User: The target is a spore coat protein from Kroppenstedtia: MLKLGLHESLDLHELGVFKTNCMAKSSLMQTMVHDVQLNQLIQSDMETSRRHLEEIQGFLTQQQGGLTQ
The starting binder is a nanobody, numbered sequentially: QVQLVESGGGLVQAGDSLRLSCAASGRTFGLEASAWFRQAPGKEREFVAAINLLGGSTYYADSVRGRFTISKDNAKNTVNLRMNSLKSEDTAIYYCAAMYFASPYLYPNPNAYLYWGQGTQVTVSS

Co-folded model of the target and the binder:
């Protein structure tokens, strides 16, 4: 398993925060959209983002033994 | 895959105190924030309090500031909400929530939280 450097770990954590913000904004946008198909697309995108957030955290957790925050 | 289970709800009188607990299990390592939300019948879910699990900073809705205290118990892996000076307006289902990647502006936004408990009822009679 390749260990991440501090810079790489900080960049990945920043990506996690960014995606969390995007998911929260998509949820707000969904309340303003009345088209059923567009709402379903936004919902699917949010579900994908949820999986990405879990995967990003899983990757960071695997690297924890050799990395700083 | 995190499971959150609330406990400590019940029926109390106005002016009483109550302590809620949120037990977390599963992939809890790496959670950066936990919060309590509440929902009264016919109303939208409302932010109550949040705690940054890394630094311990706390955030409160104006309606509960000074009366409620959120805290973390690292030994028990729980997040607690101590509710003092309860009012009938505090009657609601209380939900525990958690997120991996926290930032200061996300705490009151329910859509930033990935994991939710099933809720515990708090009823405050006058």
């Amino acid at each position: 398993m390749l260990k991440l450097g501090l810079h790489e770990s900080l960049d990945l954590h920043e990506l996690g925060v960014f995606k969390t913000n995007c998911m929260a904004k998509s949820s707000l946008m969904q309340t303003m959209v009345h088209d059923v198909q567009l709402n379903q697309l936004i919902q699917s995108d949010m579900e994908t983002s949820r999986r990405h957030l879990e995967e990003i955290q899983g990757f960071l957790t695997q690297q924890q033994g050799g990395l700083t925050q | 895959q995190v499971q959150l289970v609330e406990s400590g709800g019940g029926l109390v009188q106005a002016g009483d105190s109550l302590r809620l607990s949120c037990a977390a299990s599963g992939r809890t390592f790496g959670l950066e924030a936990s919060a309590w939300f509440r929902q009264a019948p016919g109303k939208e879910r409302e932010f109550v309090a949040a705690i940054n699990l890394l630094g311990g900073s706390t955030y409160y809705a104006d309606s509960v500031r000074g009366r409620f205290t959120i805290s973390k118990d690292n030994a028990k892996n729980t997040v607690n909400l101590r509710m003092n000076s309860l009012k009938s307006e505090d009657t609601a289902i209380y939900y525990c929530a958690a997120m991996y990647f926290a930032s200061p502006y996300l705490y009151p936004n329910p859509n930033a939280y990935l994991y939710w408990g099933q809720g515990t009822q708090v009823t405050v009679s006058s």

Where does it sit?

Expert: On the target's helices, around residues 13–28 and 50–64, mainly through its CDR3 and CDR1 loops. All structures and changes in binding here are computed, not measured. Each design is compared with the baseline, the best one so far.

User: Take F101Y and S103G in CDR3. F101 nestles among target H13, G16, V17, L53, I56, Q57 and L60; S103 grazes V17. Is predicted binding better?

Expert: No, worse, with no reliable pose. The added hydroxyl may suit that largely hydrophobic pocket poorly, or glycine may loosen the loop.

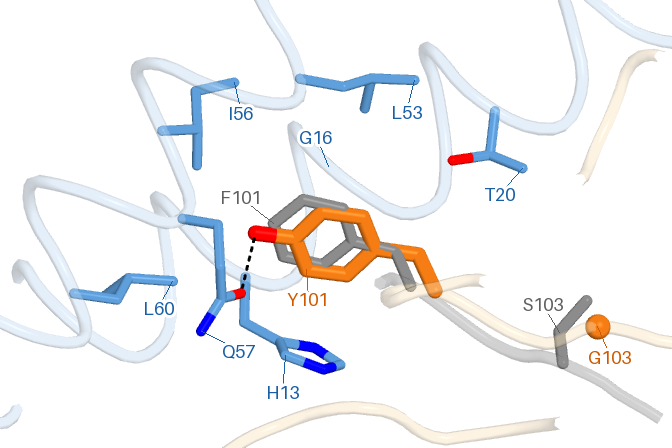
F101Y and S103G near target H13, L53 and L60, with old side chains gray, new ones orange and target residues blue. Dashes in these pictures mark polar contacts in a single prediction; some don't hold up in repeat predictions, and the text doesn't count them.

User: Next, F29I in CDR1 and N111Y in CDR3. F29 touches target T61 and Q64; N111 touches A24 and hydrogen-bonds to S27. Does this design retain less affinity?

Expert: No, it is predicted to hold more, and becomes the baseline. I29 keeps only target T61. Y111 gives up the hydrogen bond but spans A24, S27 and L28. That wider coverage may help, though neither edit is isolated.

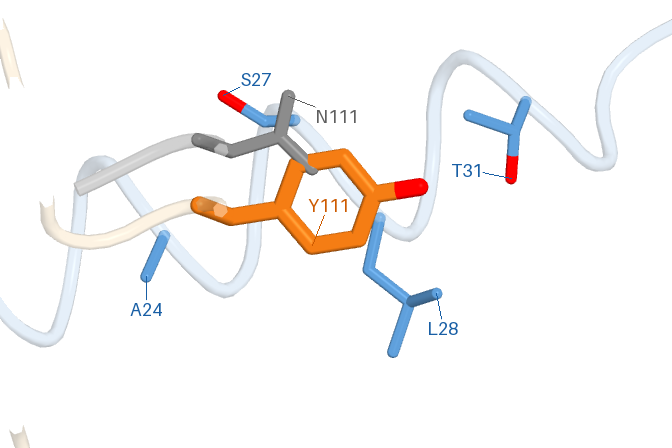
N111Y beside target A24, S27 and L28.

User: What about G30T, M99A and Y100V? G30 skims target Q57 and T61, M99 has no lasting contact, and Y100 lies against E54 and Q57. Does the binder become less sticky?

Expert: No, far stickier in the prediction, so all three carry forward. T30 rests on target Q57 and hydrogen-bonds to T61 through both backbone and side chain. V100 makes a backbone hydrogen bond with Q57, while A99 stays uninvolved. Binder I29 now reaches E54 and Q57, and E32 bonds to Q57, though Y111 leaves L28. The smaller valine plausibly lets CDR1 settle closer.

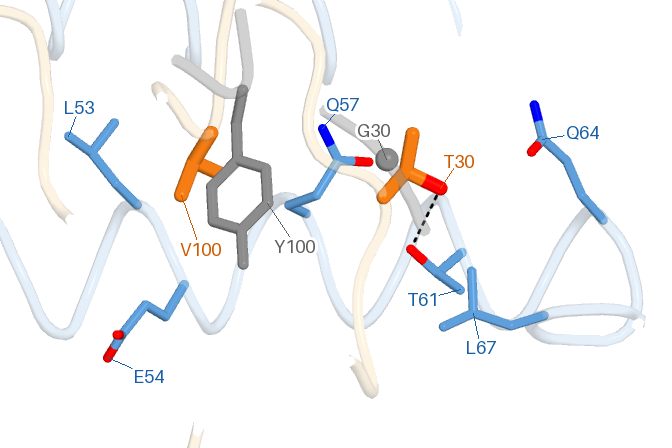
G30T and Y100V near target E54, Q57 and T61.

User: Now L114K and Y115R in CDR3. L114 touches target M23, R50 and L53, with a backbone hydrogen bond to R50; Y115 hydrogen-bonds to E54. Is binding better?

Expert: No, it is predicted to be far worse, without a trustworthy pose. Lysine puts charge where leucine met hydrophobic neighbours, and both new residues may repel target R50.

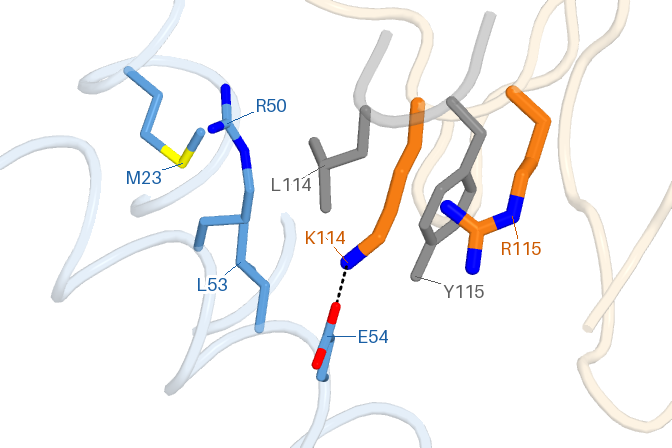
L114K and Y115R near target M23, R50 and E54.

User: Consider T28Q, F101Y and L106Y. T28 brushes target T61 and L67, F101 fills its pocket, and CDR3's L106 covers T20, N21 and A24. Does affinity fall?

Expert: Yes, predicted affinity falls sharply, and the placement is uncertain. F101Y is the suspect, having also appeared in the earlier design that lost its pose.

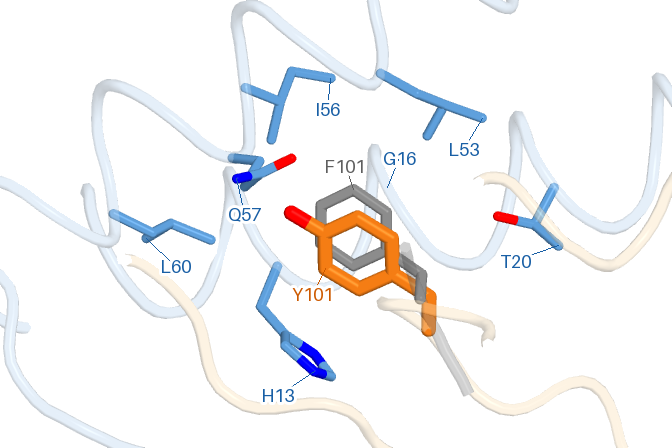
F101Y among target H13, G16, L53 and L60.

User: And V100L, L114H and Y115E? V100 bonds to target Q57, L114 lies on M23, R50 and L53, and Y115 bonds to E54. Is it less sticky?

Expert: Yes, less sticky as modelled. L100 adds contact with target L53 and E54, but H114 keeps only the backbone bond to R50. E115 forms a salt bridge with R50 while sitting near the like-charged E54. Repulsion and lost packing may outweigh the gains.

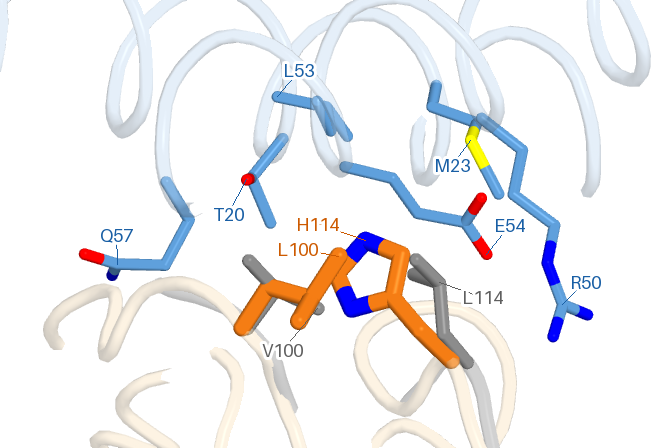
L114H and V100L near target R50, L53 and Q57.

User: Then Y111P and Y115N. Y111 rests on target A24 and S27, and Y115 on E54. Is predicted binding better?

Expert: No, far worse, and the binder shifts. P111 meets target S27 and M46, with a backbone bond to R50, and N115 bonds to Q57. Binder T30 loses its Q57 packing and its backbone bond to T61. Proline may reshape the loop, pulling CDR1 out of place.

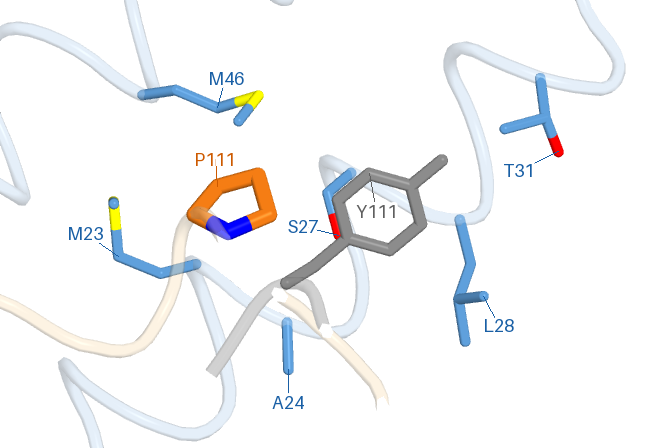
Y111P near target A24, S27 and M46.

User: Take I29F, V100Y and L106Y. I29 touches target E54 and Q57, V100 bonds to Q57, and L106 covers T20, N21 and A24. Is less affinity retained?

Expert: Yes, far less is predicted. Y106 spreads over target N21, A24, K25 and L28, and binder N109 gains hydrogen bonds. But F29 retreats to T61, Y100 lacks the backbone bond to Q57, and T30 loses its hold on Q57 and T61. The restored aromatics at 29 and 100 probably crowd out that network.

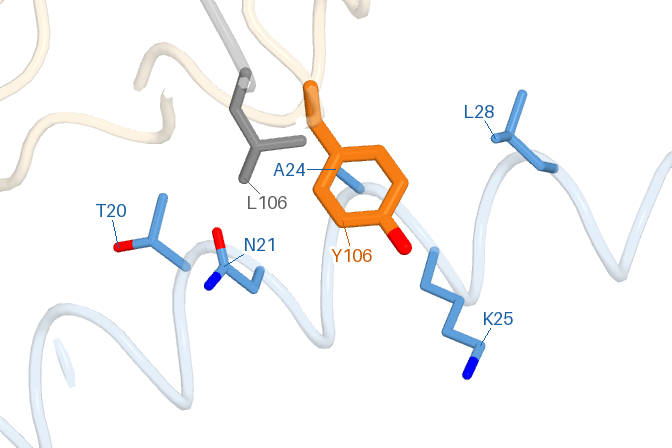
L106Y beside target N21, A24, K25 and L28.

User: What of R27W and T30L in CDR1? R27 touches target L67; T30 rests on Q57 and bonds to T61. Does stickiness drop?

Expert: Yes, steeply in the prediction, leaving no dependable pose. Leucine lacks threonine's hydroxyl for bonding to target T61, though the bulky tryptophan could also interfere.

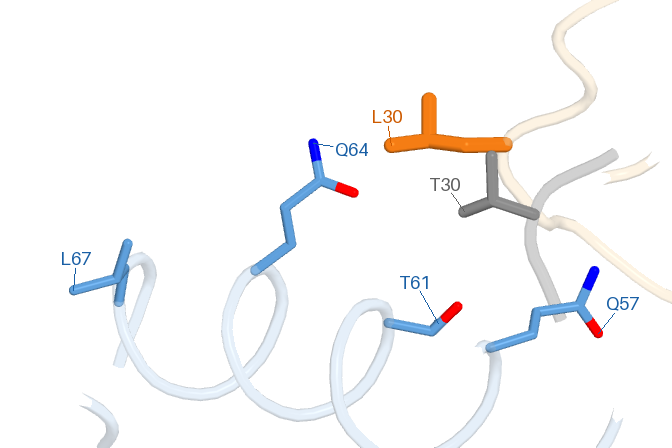
T30L near target Q57 and T61.

User: Next, P104R, L106Y and A112V, all in CDR3. P104 has no steady contact, L106 covers target T20, N21 and A24, and A112 grazes T20 and A24. Is binding better?

Expert: Yes, it is predicted to be better, making this the baseline. Y106 lies across target N21, A24 and K25, V112 packs against T20, and R104 stays uninvolved. Binder N109 bonds to the A24 backbone and V100 reaches L53, while I29 leaves E54, Y111 leaves A24 and L114 leaves M23. Fuller coverage of this helix may explain the gain, suggesting that L106Y's earlier companions caused those losses.

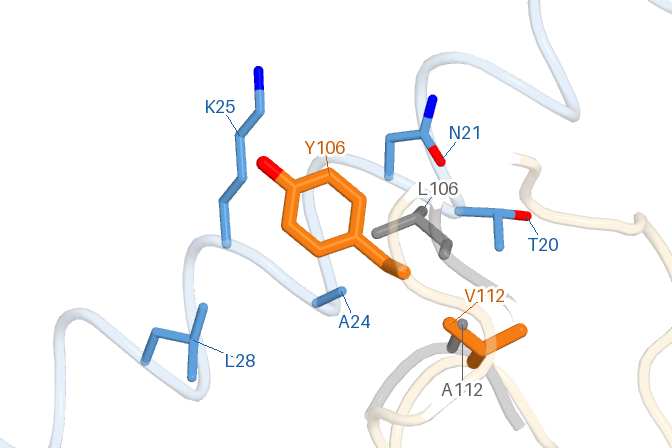
L106Y and A112V near target T20, N21, A24 and K25.

User: Now E32S, F101L and Y111R. CDR1's E32 hydrogen-bonds to target H13 and Q57, F101 occupies the pocket, and Y111 touches S27 and M46. Does it retain less affinity?

Expert: Yes, far less by prediction, with no settled pose. Serine is probably too short to bridge target H13 and Q57, and leucine may underfill the pocket.

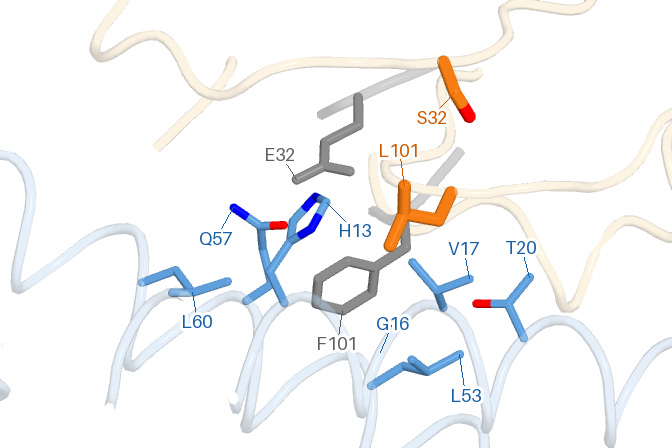
F101L and E32S near target H13, V17 and Q57.

User: How about R27A, S103P and Y106S? R27 now has no lasting contact, S103 hydrogen-bonds to target N21, and Y106 covers N21, A24 and K25. Is it less sticky?

Expert: Yes, it is expected to be less sticky. A27 remains uninvolved, P103 only grazes target T20 and N21, and S106 just brushes N21 and A24. Losing a hydrogen bond and the ring's broad surface likely accounts for it.

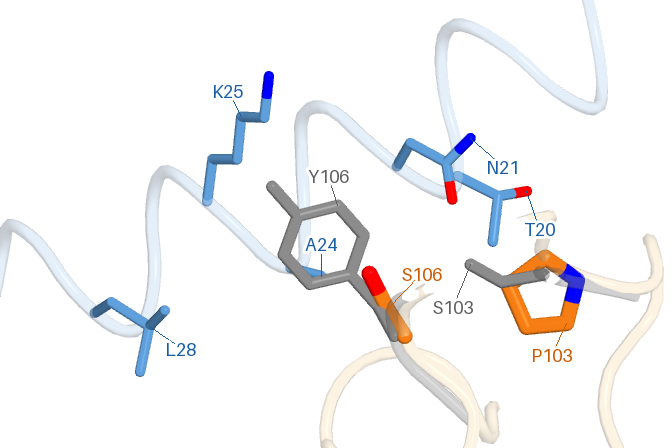
Y106S and S103P near target T20, N21 and A24.

User: Consider E32Y, Y106R and L114I. E32 bridges target H13 and Q57, Y106 reaches K25, and L114 holds R50. Is predicted binding better?

Expert: No, far worse, and no convincing pose emerges. Tyrosine may be too bulky at 32, and arginine may repel target K25, but the effects cannot be separated.

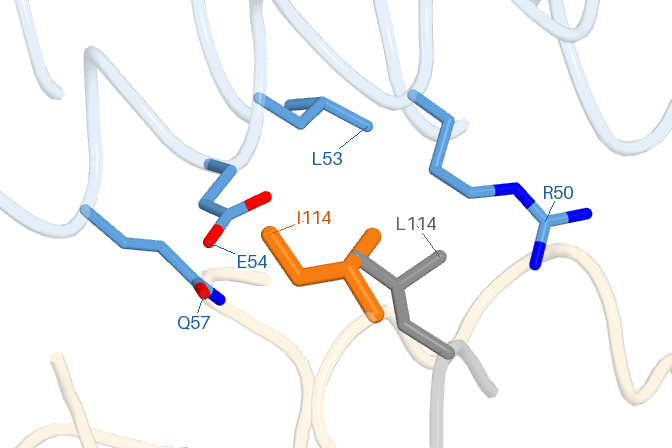
L114I near target R50 and L53.

User: Then I29S, F101L and Y106K. I29 touches target Q57, F101 sits in the pocket, and Y106 spans N21 to K25. Is affinity lower?

Expert: Yes, computed affinity is far lower, with the pose unresolved. The pocket again loses its ring, and a positive charge near target K25 could add to the cost.

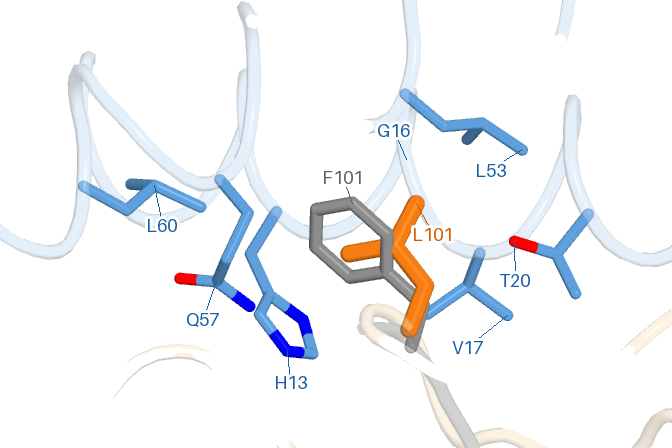
F101L, overlaid on the baseline pose, near target V17, L53 and L60.

User: Take just E32S and F101S. Both original residues touch target H13 and Q57. Does the binder become less sticky?

Expert: Yes, far less in the prediction, and it has no clear placement. Two small serines would probably leave the pocket empty and its rim unbridged.

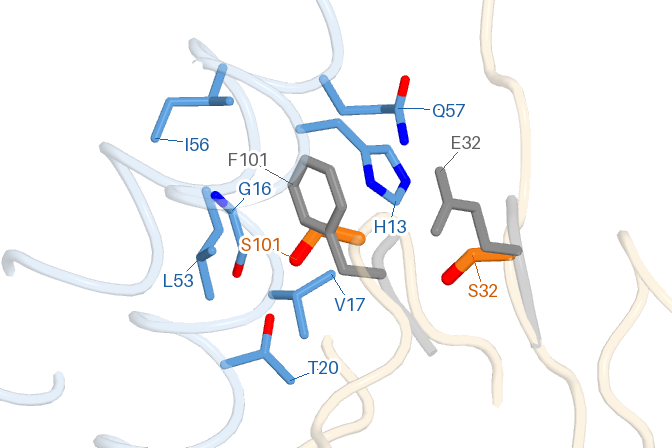
F101S and E32S, overlaid on the baseline pose, near target H13, I56 and Q57.

User: What about V100H, F101H and V112Y? V100 touches target L53 and Q57, F101 lines the pocket, and V112 meets T20. Is binding better?

Expert: No, it is modelled as far worse, without a reliable pose. Histidine offers the pocket a smaller, more polar ring, and both valine sites may be too tight for rings.

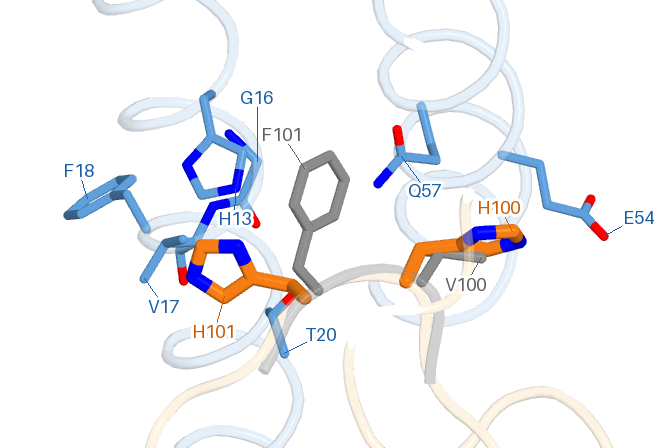
F101H and V100H, overlaid on the baseline pose, near target H13, E54 and Q57.

User: And R27Q, F101N and Y111L? R27 has no steady contact, F101 fills the pocket, and Y111 touches target S27 and M46. Is less affinity retained?

Expert: Yes, far less is predicted, and the pose is again uncertain. A small polar amide seems a poor match for target V17, L53 and L60, though Y111L may contribute.

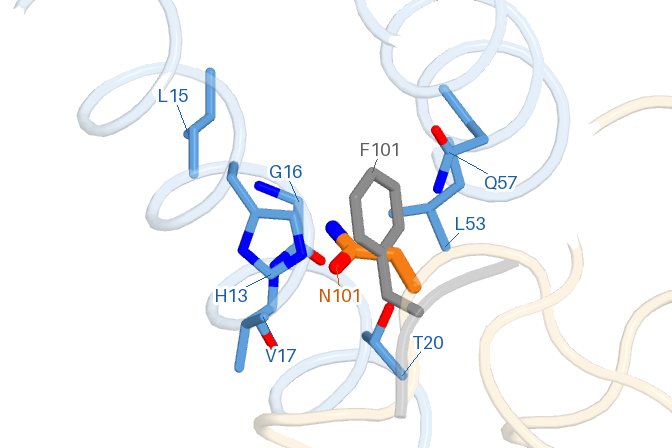
F101N, overlaid on the baseline pose, near target H13, V17 and L53.

User: Which design is best overall?

Expert: The one carrying F29I, G30T, M99A, Y100V, P104R, L106Y, N111Y and A112V. It has a confidently modelled interface and is predicted to bind far better than the start.

Its sequence is: QVQLVESGGGLVQAGDSLRLSCAASGRTITLEASAWFRQAPGKEREFVAAINLLGGSTYYADSVRGRFTISKDNAKNTVNLRMNSLKSEDTAIYYCAAAVFASRYYYPNPYVYLYWGQGTQVTVSS

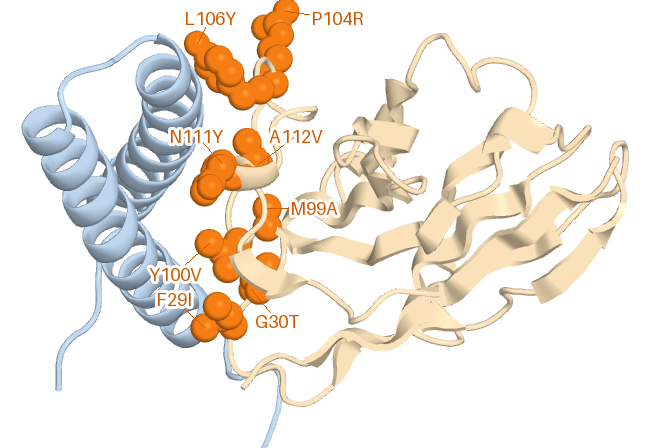
The final complex, with the target pale blue, the binder pale orange and changed side chains as orange spheres.

User: What does this target want from a binder?

Expert: The predictions favor phenylalanine at binder position 101, in the pocket between target H13, V17, L53, I56 and L60. Every design replacing it loses a dependable pose, although other edits always come along.

Around target Q57 and T61, they favor compact I29 and V100, with T30 and E32 supplying hydrogen bonds. Along target T20 to S27, they favor tyrosines at 106 and 111, a small hydrophobe at 112, and polar S103 and N109. Binder L114 and Y115 suit target R50 and E54.

The predictions argue against aromatics at 29 and 100 together, proline at 103 or 111, positive charge at 106 or 114, and either charge at 115. Since the edits come in groups, each single-position preference remains an inference.